A glutamine set among exposed leucine and valine side chains marks the binding site on the target, an acyl carrier protein from Kitasatospora. The binder is a 94-residue minibinder of four helices. All structures and binding outcomes described here are computed, and none has been tested experimentally.

Target sequence: MTDIASEQIPDVISQLVNLIAPTKKDRIGPDTKLVSELGYHSLAMVQMGLTLEDVFEFDGLPQERASALETVQEITDLVRELLDEGEGVLPTVDHLQSIVVPLGGDWPPAS

Starting binder sequence: SKEELKEKRKKLREKVKEIIKKNPDAKKNITKEVVEALLDAREEVYGKDNLIIKIAREIFEKYKKNEKLSKEEMRLLETIKSLLIRIIRKAINQ

Structure prediction before any mutation:
């Protein structure tokens, strides 16, 4: 059993973003926009925020910061910032699997 | 701000600890009253206009009334349940 490495955070975020997205895309990059490209509406945004809180064990995700997120990279930056401040933890592979599988994915993603 | 946000998270952690202290059986059985208290605590810290709280309450009200939930609402309810269990376990271990 291993922990997710900090270098893997962008890949974790990209998978979660795509699994939750109302509009699926074959490729998601750091500049991909949540609303205009992936169809995120209010329910999807809430799902994303709570999922991040669950995966990384944050003590509440800040609404004002979360509501300002436009791109995948901005989510990644927020997660890294919180972890750098000592909030939350990098998940184990098993913990990440427990969240990703019910969303319809797998870790690591099939590639 | 960054400092304001950090203070809000700290305040929320304190409120969650108090809720669990008053409800020691919560780790075995999360009651509707505990869920409401947790939502109240988040609302107090983050305000009434918080979209996450508004939607979580709407889904929880449907759940309490045995109303049908959409596929996306069911998914969110399961995420809420998973998160609350983790929050309670974390508060007990601190």
């Amino acid at each position: 059993m291993t922990d997710i490495a900090s270098e893997q955070i962008p890949d974790v975020i990209s998978q979660l973003v795509n699994l939750i997205a109302p509009t699926k895309k074959d490729r998601i990059g750091p500049d991909t926009k949540l609303v205009s490209e992936l169809g995120y509406h209010s329910l999807a945004m809430v799902q994303m925020g709570l999922t991040l809180e669950d995966v990384f064990e944050f003590d509440g995700l800040p609404q004002e910061r979360a509501s300002a997120l436009e791109t995948v990279q901005e989510i990644t930056d927020l997660v890294r910032e919180l972890l750098d401040e000592g909030e939350g933890v990098l998940p184990t592979v098993d913990h990440l699997q427990s969240i990703v599988v019910p969303l319809g994915g797998d870790w690591p993603p099939a590639s | 701000s960054k400092e304001e946000l950090k203070e809000k998270r700290k305040k929320l952690r304190e409120k969650v600890k108090e809720i669990i202290k008053k409800n020691p059986d919560a780790k075995k059985n999360i009651t509707k009253e505990v869920v409401e208290a947790l939502l109240d605590a988040r609302e107090e810290v983050y305000g009434k206009d918080n979209l996450i709280i508004k939607i979580a309450r709407e889904i929880f009200e449907k759940y309490k009334k045995n109303e049908k939930l959409s596929k996306e609402e069911m998914r969110l309810l399961e995420t809420i349940k998973s998160l609350l269990i983790r929050i309670i376990r974390k508060a007990i271990n601190q």

In the starting model, binder helices 3 and 4 lie against the target helix that carries this glutamine, Q47, along with L43, V46 and L50. Basic side chains from binder helices 1, 2 and 4 meet an adjoining acidic surface formed by target E53, D54, E57, D59, E85 and E87.

## Design 1: E14K and Y46F

Binder E14, in helix 1, has no lasting contact with the target, while Y46, in helix 2, only grazes target D59 and G60. The E14K/Y46F mutant is predicted to bind more avidly than the starting design. K14 also stays clear of the target, but F46 rests against target G60, and binder I80 loses touch with target L50. Removing the hydroxyl may let the ring settle on the glycine backbone, although neither substitution is tested alone. Both are carried forward.

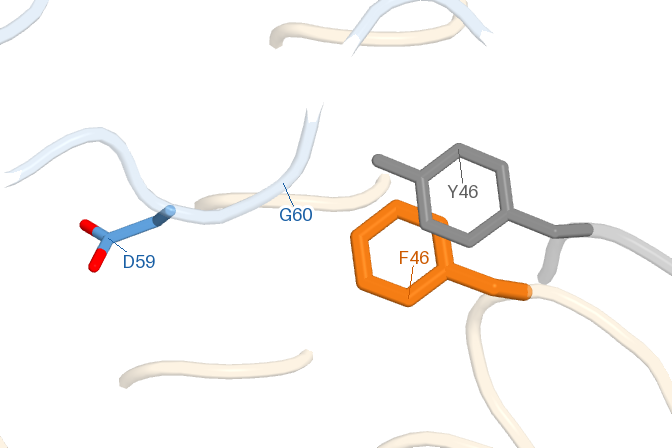
Y46F beside target D59 and G60, with the old side chain in gray, the new one in orange and target residues in blue. Each close-up shows one of several predicted models, with close polar atoms joined by dashes; the text counts only contacts that most of the models share.

## Design 2: E72K and R86S

In binder helix 4, E72 hydrogen-bonds to target H41 and touches L43. Binder R86 forms a salt bridge with target D54, bonds to the E53 backbone and leans on E57. In the model, E72K with R86S seems to hurt binding, and the pair is dropped. K72 still bonds to target H41 and S86 bonds to target D54, but the salt bridge is gone. Losing a positive charge beside this acidic patch is a plausible cause, though E72K may contribute.

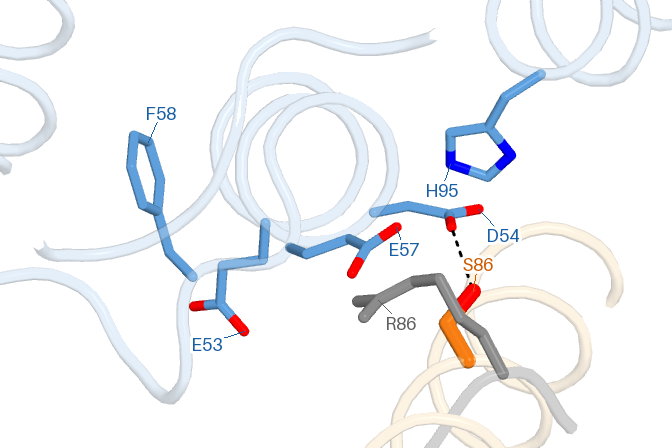
R86S with target E53, D54, E57, F58 and H95.

## Design 3: E36D

Binder E36, in helix 2, makes no stable contact with the target. Bearing the E36D substitution, the binder is predicted to bind more strongly, and the change is kept. The shorter aspartate does not engage the target either, so the contacts do not explain the gain.

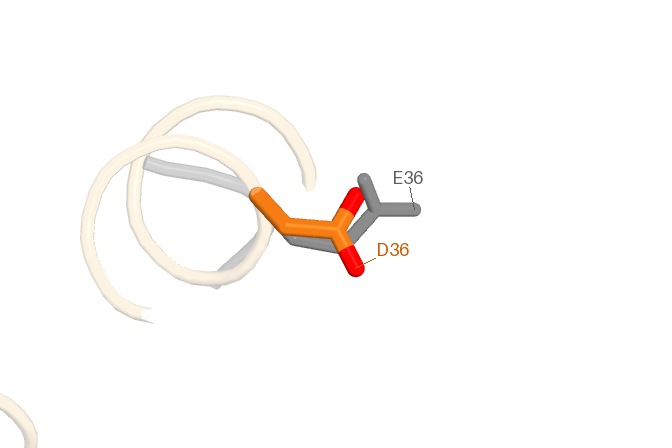
E36D, with no target residue near enough to be drawn.

## Design 4: K6E

Binder K6, in helix 1, brushes target E87. The K6E mutant is expected to bind about as well as the best design so far and is not adopted. E6 puts a like charge near target E87, and binder R9 loses its bond to the target G60 backbone. Position 6 is probably too peripheral for its charge to matter much.

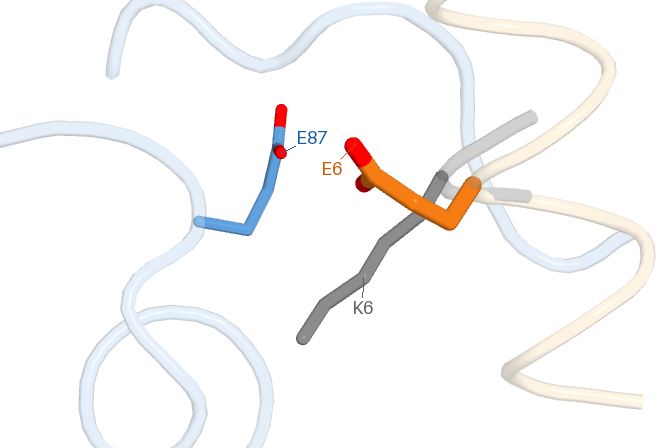
K6E beside target E87.

## Design 5: L83M

Binder L83, in helix 4, lies against target E53 and D54. L83M appears to weaken predicted binding, so leucine stays. The methionine contacts target L50 instead, and binder R75 no longer rests on target I20. Branched leucine may fit the aliphatic stems of the acidic residues better than a flexible, unbranched chain does.

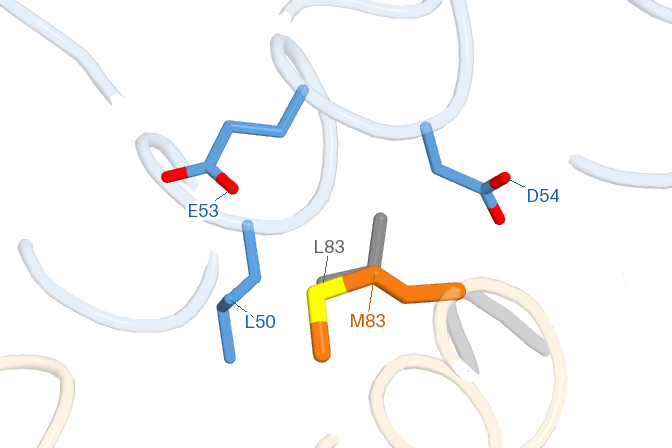
L83M with target L50, E53 and D54.

## Design 6: L5I and R9K

In binder helix 1, L5 touches target P62, while R9 bonds to the backbone of target D59 and G60 and pairs with E87. With L5I and R9K, the binder is predicted to bind less strongly, and neither is kept. I5 leaves target P62 and only skims E87. K9 retains the salt bridge but not the backbone bonds, for which arginine's broad guanidinium group is better suited. Either loss could account for the decline.

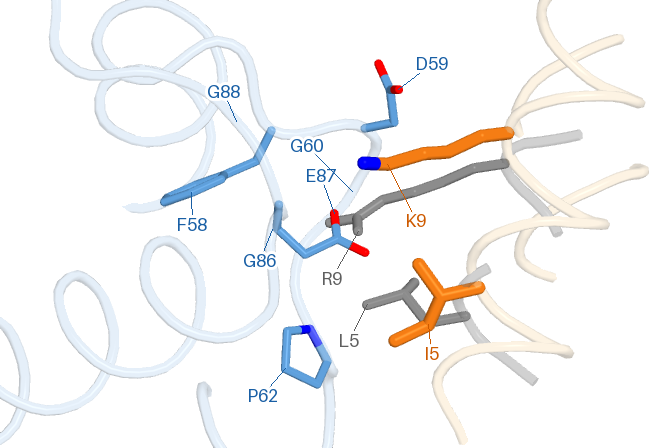
R9K and L5I near target D59, G60, P62 and E87.

## Design 7: R9V

Binder R9, which links the backbone of target D59 and G60 to target E87, now changes alone. The R9V mutant is expected to bind less avidly than the best design so far and is discarded. Valine keeps only nonpolar contact with target D59. Extra packing appears along binder helix 4 but apparently cannot replace arginine's hydrogen bonds and charge.

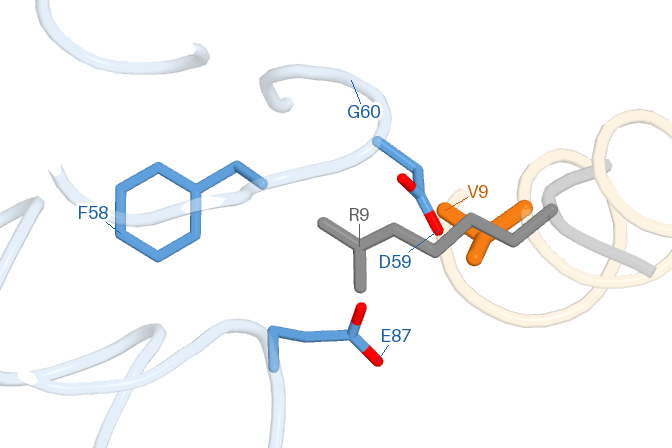
R9V with target F58, D59, G60 and E87.

## Design 8: L76F

Binder L76, in helix 4, nestles among target V46, Q47 and L50 and has a backbone hydrogen bond with Q47. In the model, L76F seems to hurt binding severely and is rejected. The ring preserves these contacts and adds target L43, while binder R75 loses its bond to target Q47. Phenylalanine may be too bulky for the helices to seat properly against each other.

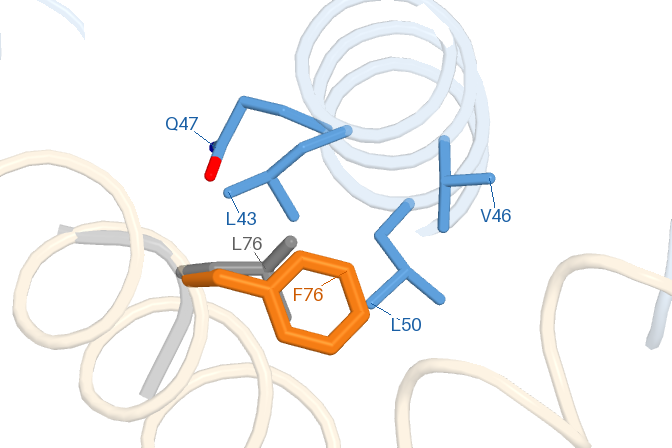
L76F among target L43, V46, Q47 and L50.

## Design 9: L76K and L83A

Binder L76 contacts target V46, Q47 and L50, and binder L83 contacts target E53 and D54. Bearing L76K and L83A, the binder is predicted to bind far less strongly, and both leucines stay. No reliable bound arrangement emerges, so new contacts cannot be assigned. Lysine would bring a charge into a largely nonpolar patch and alanine would remove packing surface, but their effects cannot be separated.

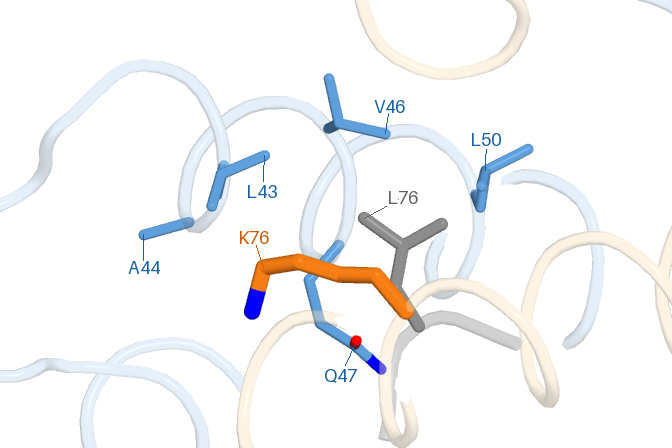
L76K with target L43, A44, V46, Q47 and L50.

## Design 10: L5M

Binder L5, near the start of helix 1, sits against target P62. The L5M mutant is predicted to bind more avidly than the best design so far and takes its place. M5 contacts target L61 as well as P62. Its longer, flexible side chain probably follows this loop more closely than leucine can.

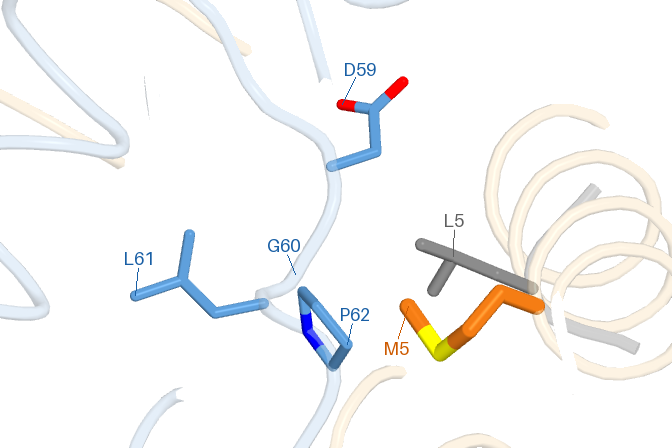
L5M beside target D59, G60, L61 and P62.

## Design 11: L12V

Binder L12, in helix 1, makes only glancing contact with target D59. L12V seems not to matter for predicted binding and is not retained. Valine meets target D59 just as lightly, as fits a position at the margin of the interface. Binder R86 loses its bond to the target D54 backbone at no evident cost.

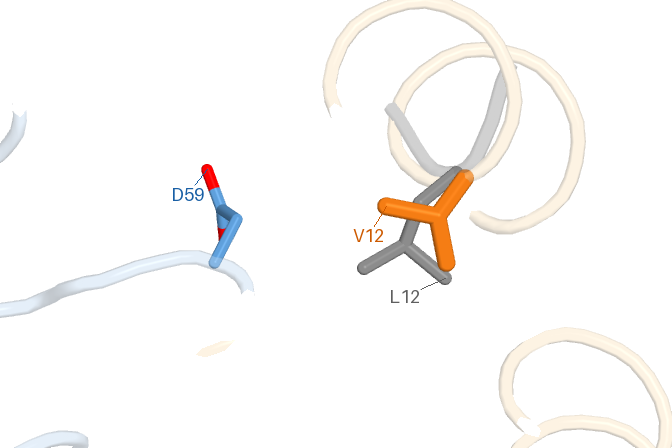
L12V near target D59.

## Design 12: R9H and E72H

Binder R9 engages target D59, G60 and E87, and binder E72 hydrogen-bonds to target H41. With R9H and E72H, the binder is expected to bind much less strongly, and the pair is set aside. H9 merely touches target D59, and H72 scarcely reaches target H41 and L43. Binder M5 and N50 also lose packing with target P62 and Q63, respectively, and binder R13 loses its salt bridge to target D59. Short, mostly neutral histidine probably cannot anchor the loop as arginine does, though E72H may share the blame.

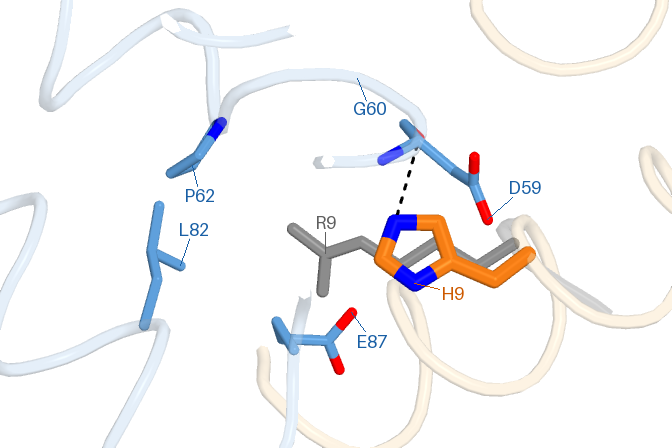
R9H with target D59, G60, P62, L82 and E87.

## Design 13: N50S and L51Q

Binder N50, in the loop before helix 3, hydrogen-bonds to target Q63, and binder L51, in that helix, covers target V46. The N50S/L51Q mutant is predicted to bind far less avidly than the best design so far and is dropped. S50 hardly reaches target Q63, while Q51 contacts it in place of target V46. Binder helix 1 also loses contacts. Shortening the polar side chain and uncovering the valine may together shift the binder.

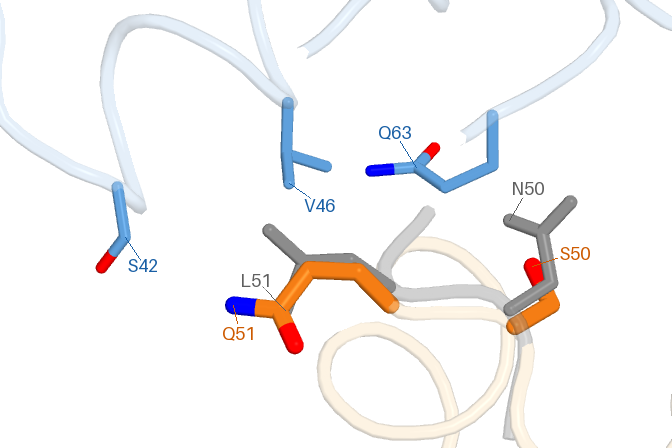
L51Q and N50S with target S42, V46 and Q63.

## Design 14: R75L

Binder R75, in helix 4, hydrogen-bonds to target Q47 and the I20 backbone and lies against L103. In the model, R75L seems to make little difference to binding, and arginine stays. Leucine forms none of these bonds and only grazes target Q47 and P102. The arginine's contacts thus look dispensable, perhaps because they barely repay the cost of ordering and desolvating it.

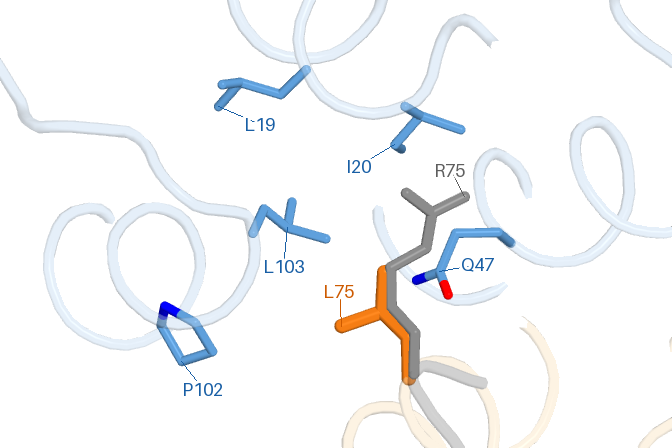
R75L with target L19, I20, Q47, P102 and L103.

## Design 15: K2D

Binder K2, at the tip of helix 1, forms a salt bridge with target E85. Bearing K2D, the binder is predicted to bind with essentially unchanged strength, and the substitution is not kept. D2 now places a like charge near target E85. Water probably screens charges at this end of the helix.

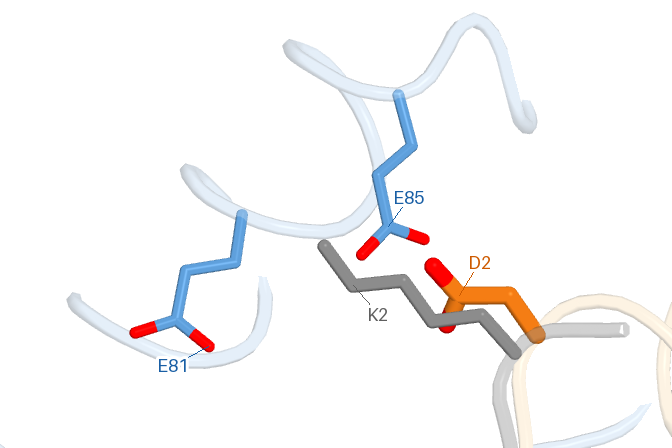
K2D near target E81 and E85.

## Design 16: F46A and L76F

Binder F46 rests on target G60, and binder L76 sits among target L43, V46, Q47 and L50. The F46A/L76F mutant is expected to bind far less avidly than the best design so far and is rejected. A46 has no stable target contact, F76 no longer packs against target Q47, and binder N50, I52 and R75 each lose an interaction. L76F alone is already very damaging in design 8, so crowding may again be responsible, and the cost of F46A is unknown.

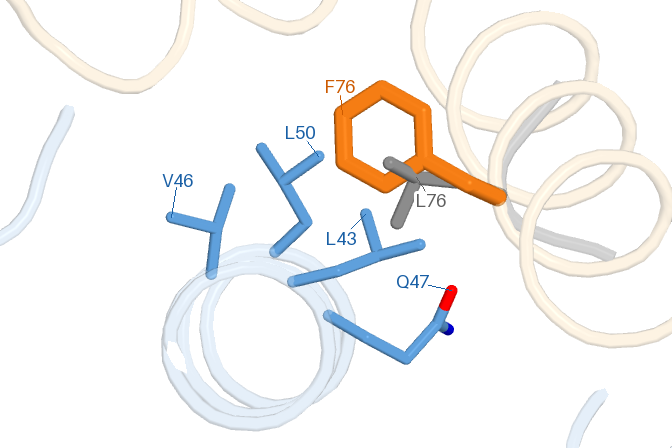
L76F against target L43, V46, Q47 and L50.

## Design 17: T79I

Binder T79, in helix 4, hydrogen-bonds to target Q47 and touches L50. T79I appears to reduce predicted binding sharply, so threonine stays. Isoleucine contacts both target residues but lacks the hydroxyl, and binder R75 disengages from target Q47 and L103. Since R75L is tolerated, the likelier cause is the lost threonine bond or the added bulk beside the glutamine.

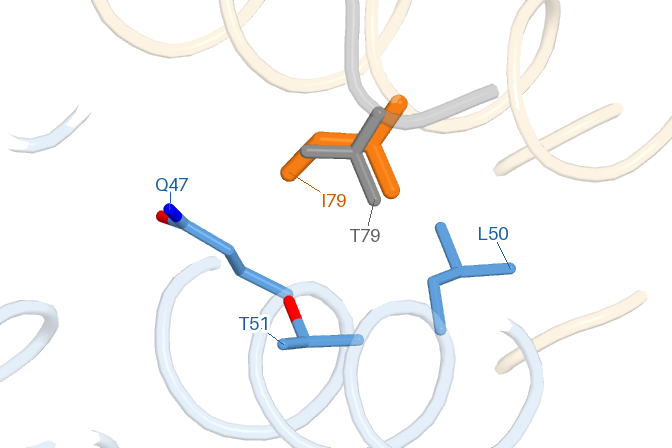
T79I with target Q47, L50 and T51.

## Final design and interface requirements

The best design overall is design 10, which carries L5M, E14K, E36D and Y46F. It is predicted to bind far better than the starting design, and its interface is modelled with confidence.

Final binder sequence: SKEEMKEKRKKLRKKVKEIIKKNPDAKKNITKEVVDALLDAREEVFGKDNLIIKIAREIFEKYKKNEKLSKEEMRLLETIKSLLIRIIRKAINQ

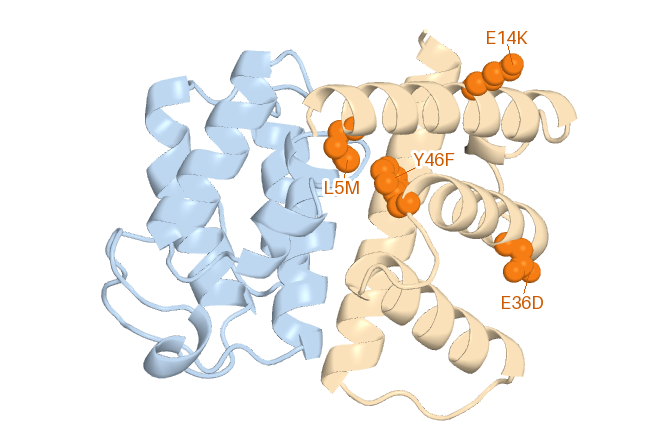
The final complex, with the target in pale blue, the binder in pale orange and side chains that differ from the start as orange spheres.

Against the target helix around Q47, the predictions favor closely fitting side chains of moderate size: leucine at binder position 76, a hydrogen-bonding threonine at 79 and leucine at 83. Along the target loop from D59 to P62, they favor arginine at binder position 9, which also pairs with target E87, and methionine at 5. Paired substitutions give less direct support to binder F46 on target G60, binder N50 and L51 on target Q63 and V46, and binder R86 on target D54. Binder D36 is preferred for no visible reason, while positions 2, 6, 12 and 75 tolerate the substitutions tried.

The predictions argue against an aromatic ring, and probably a charge, at binder position 76, a larger nonpolar residue at 79, methionine at 83, and any side chain at 9 that gives up arginine's combination of charge and backbone hydrogen bonding.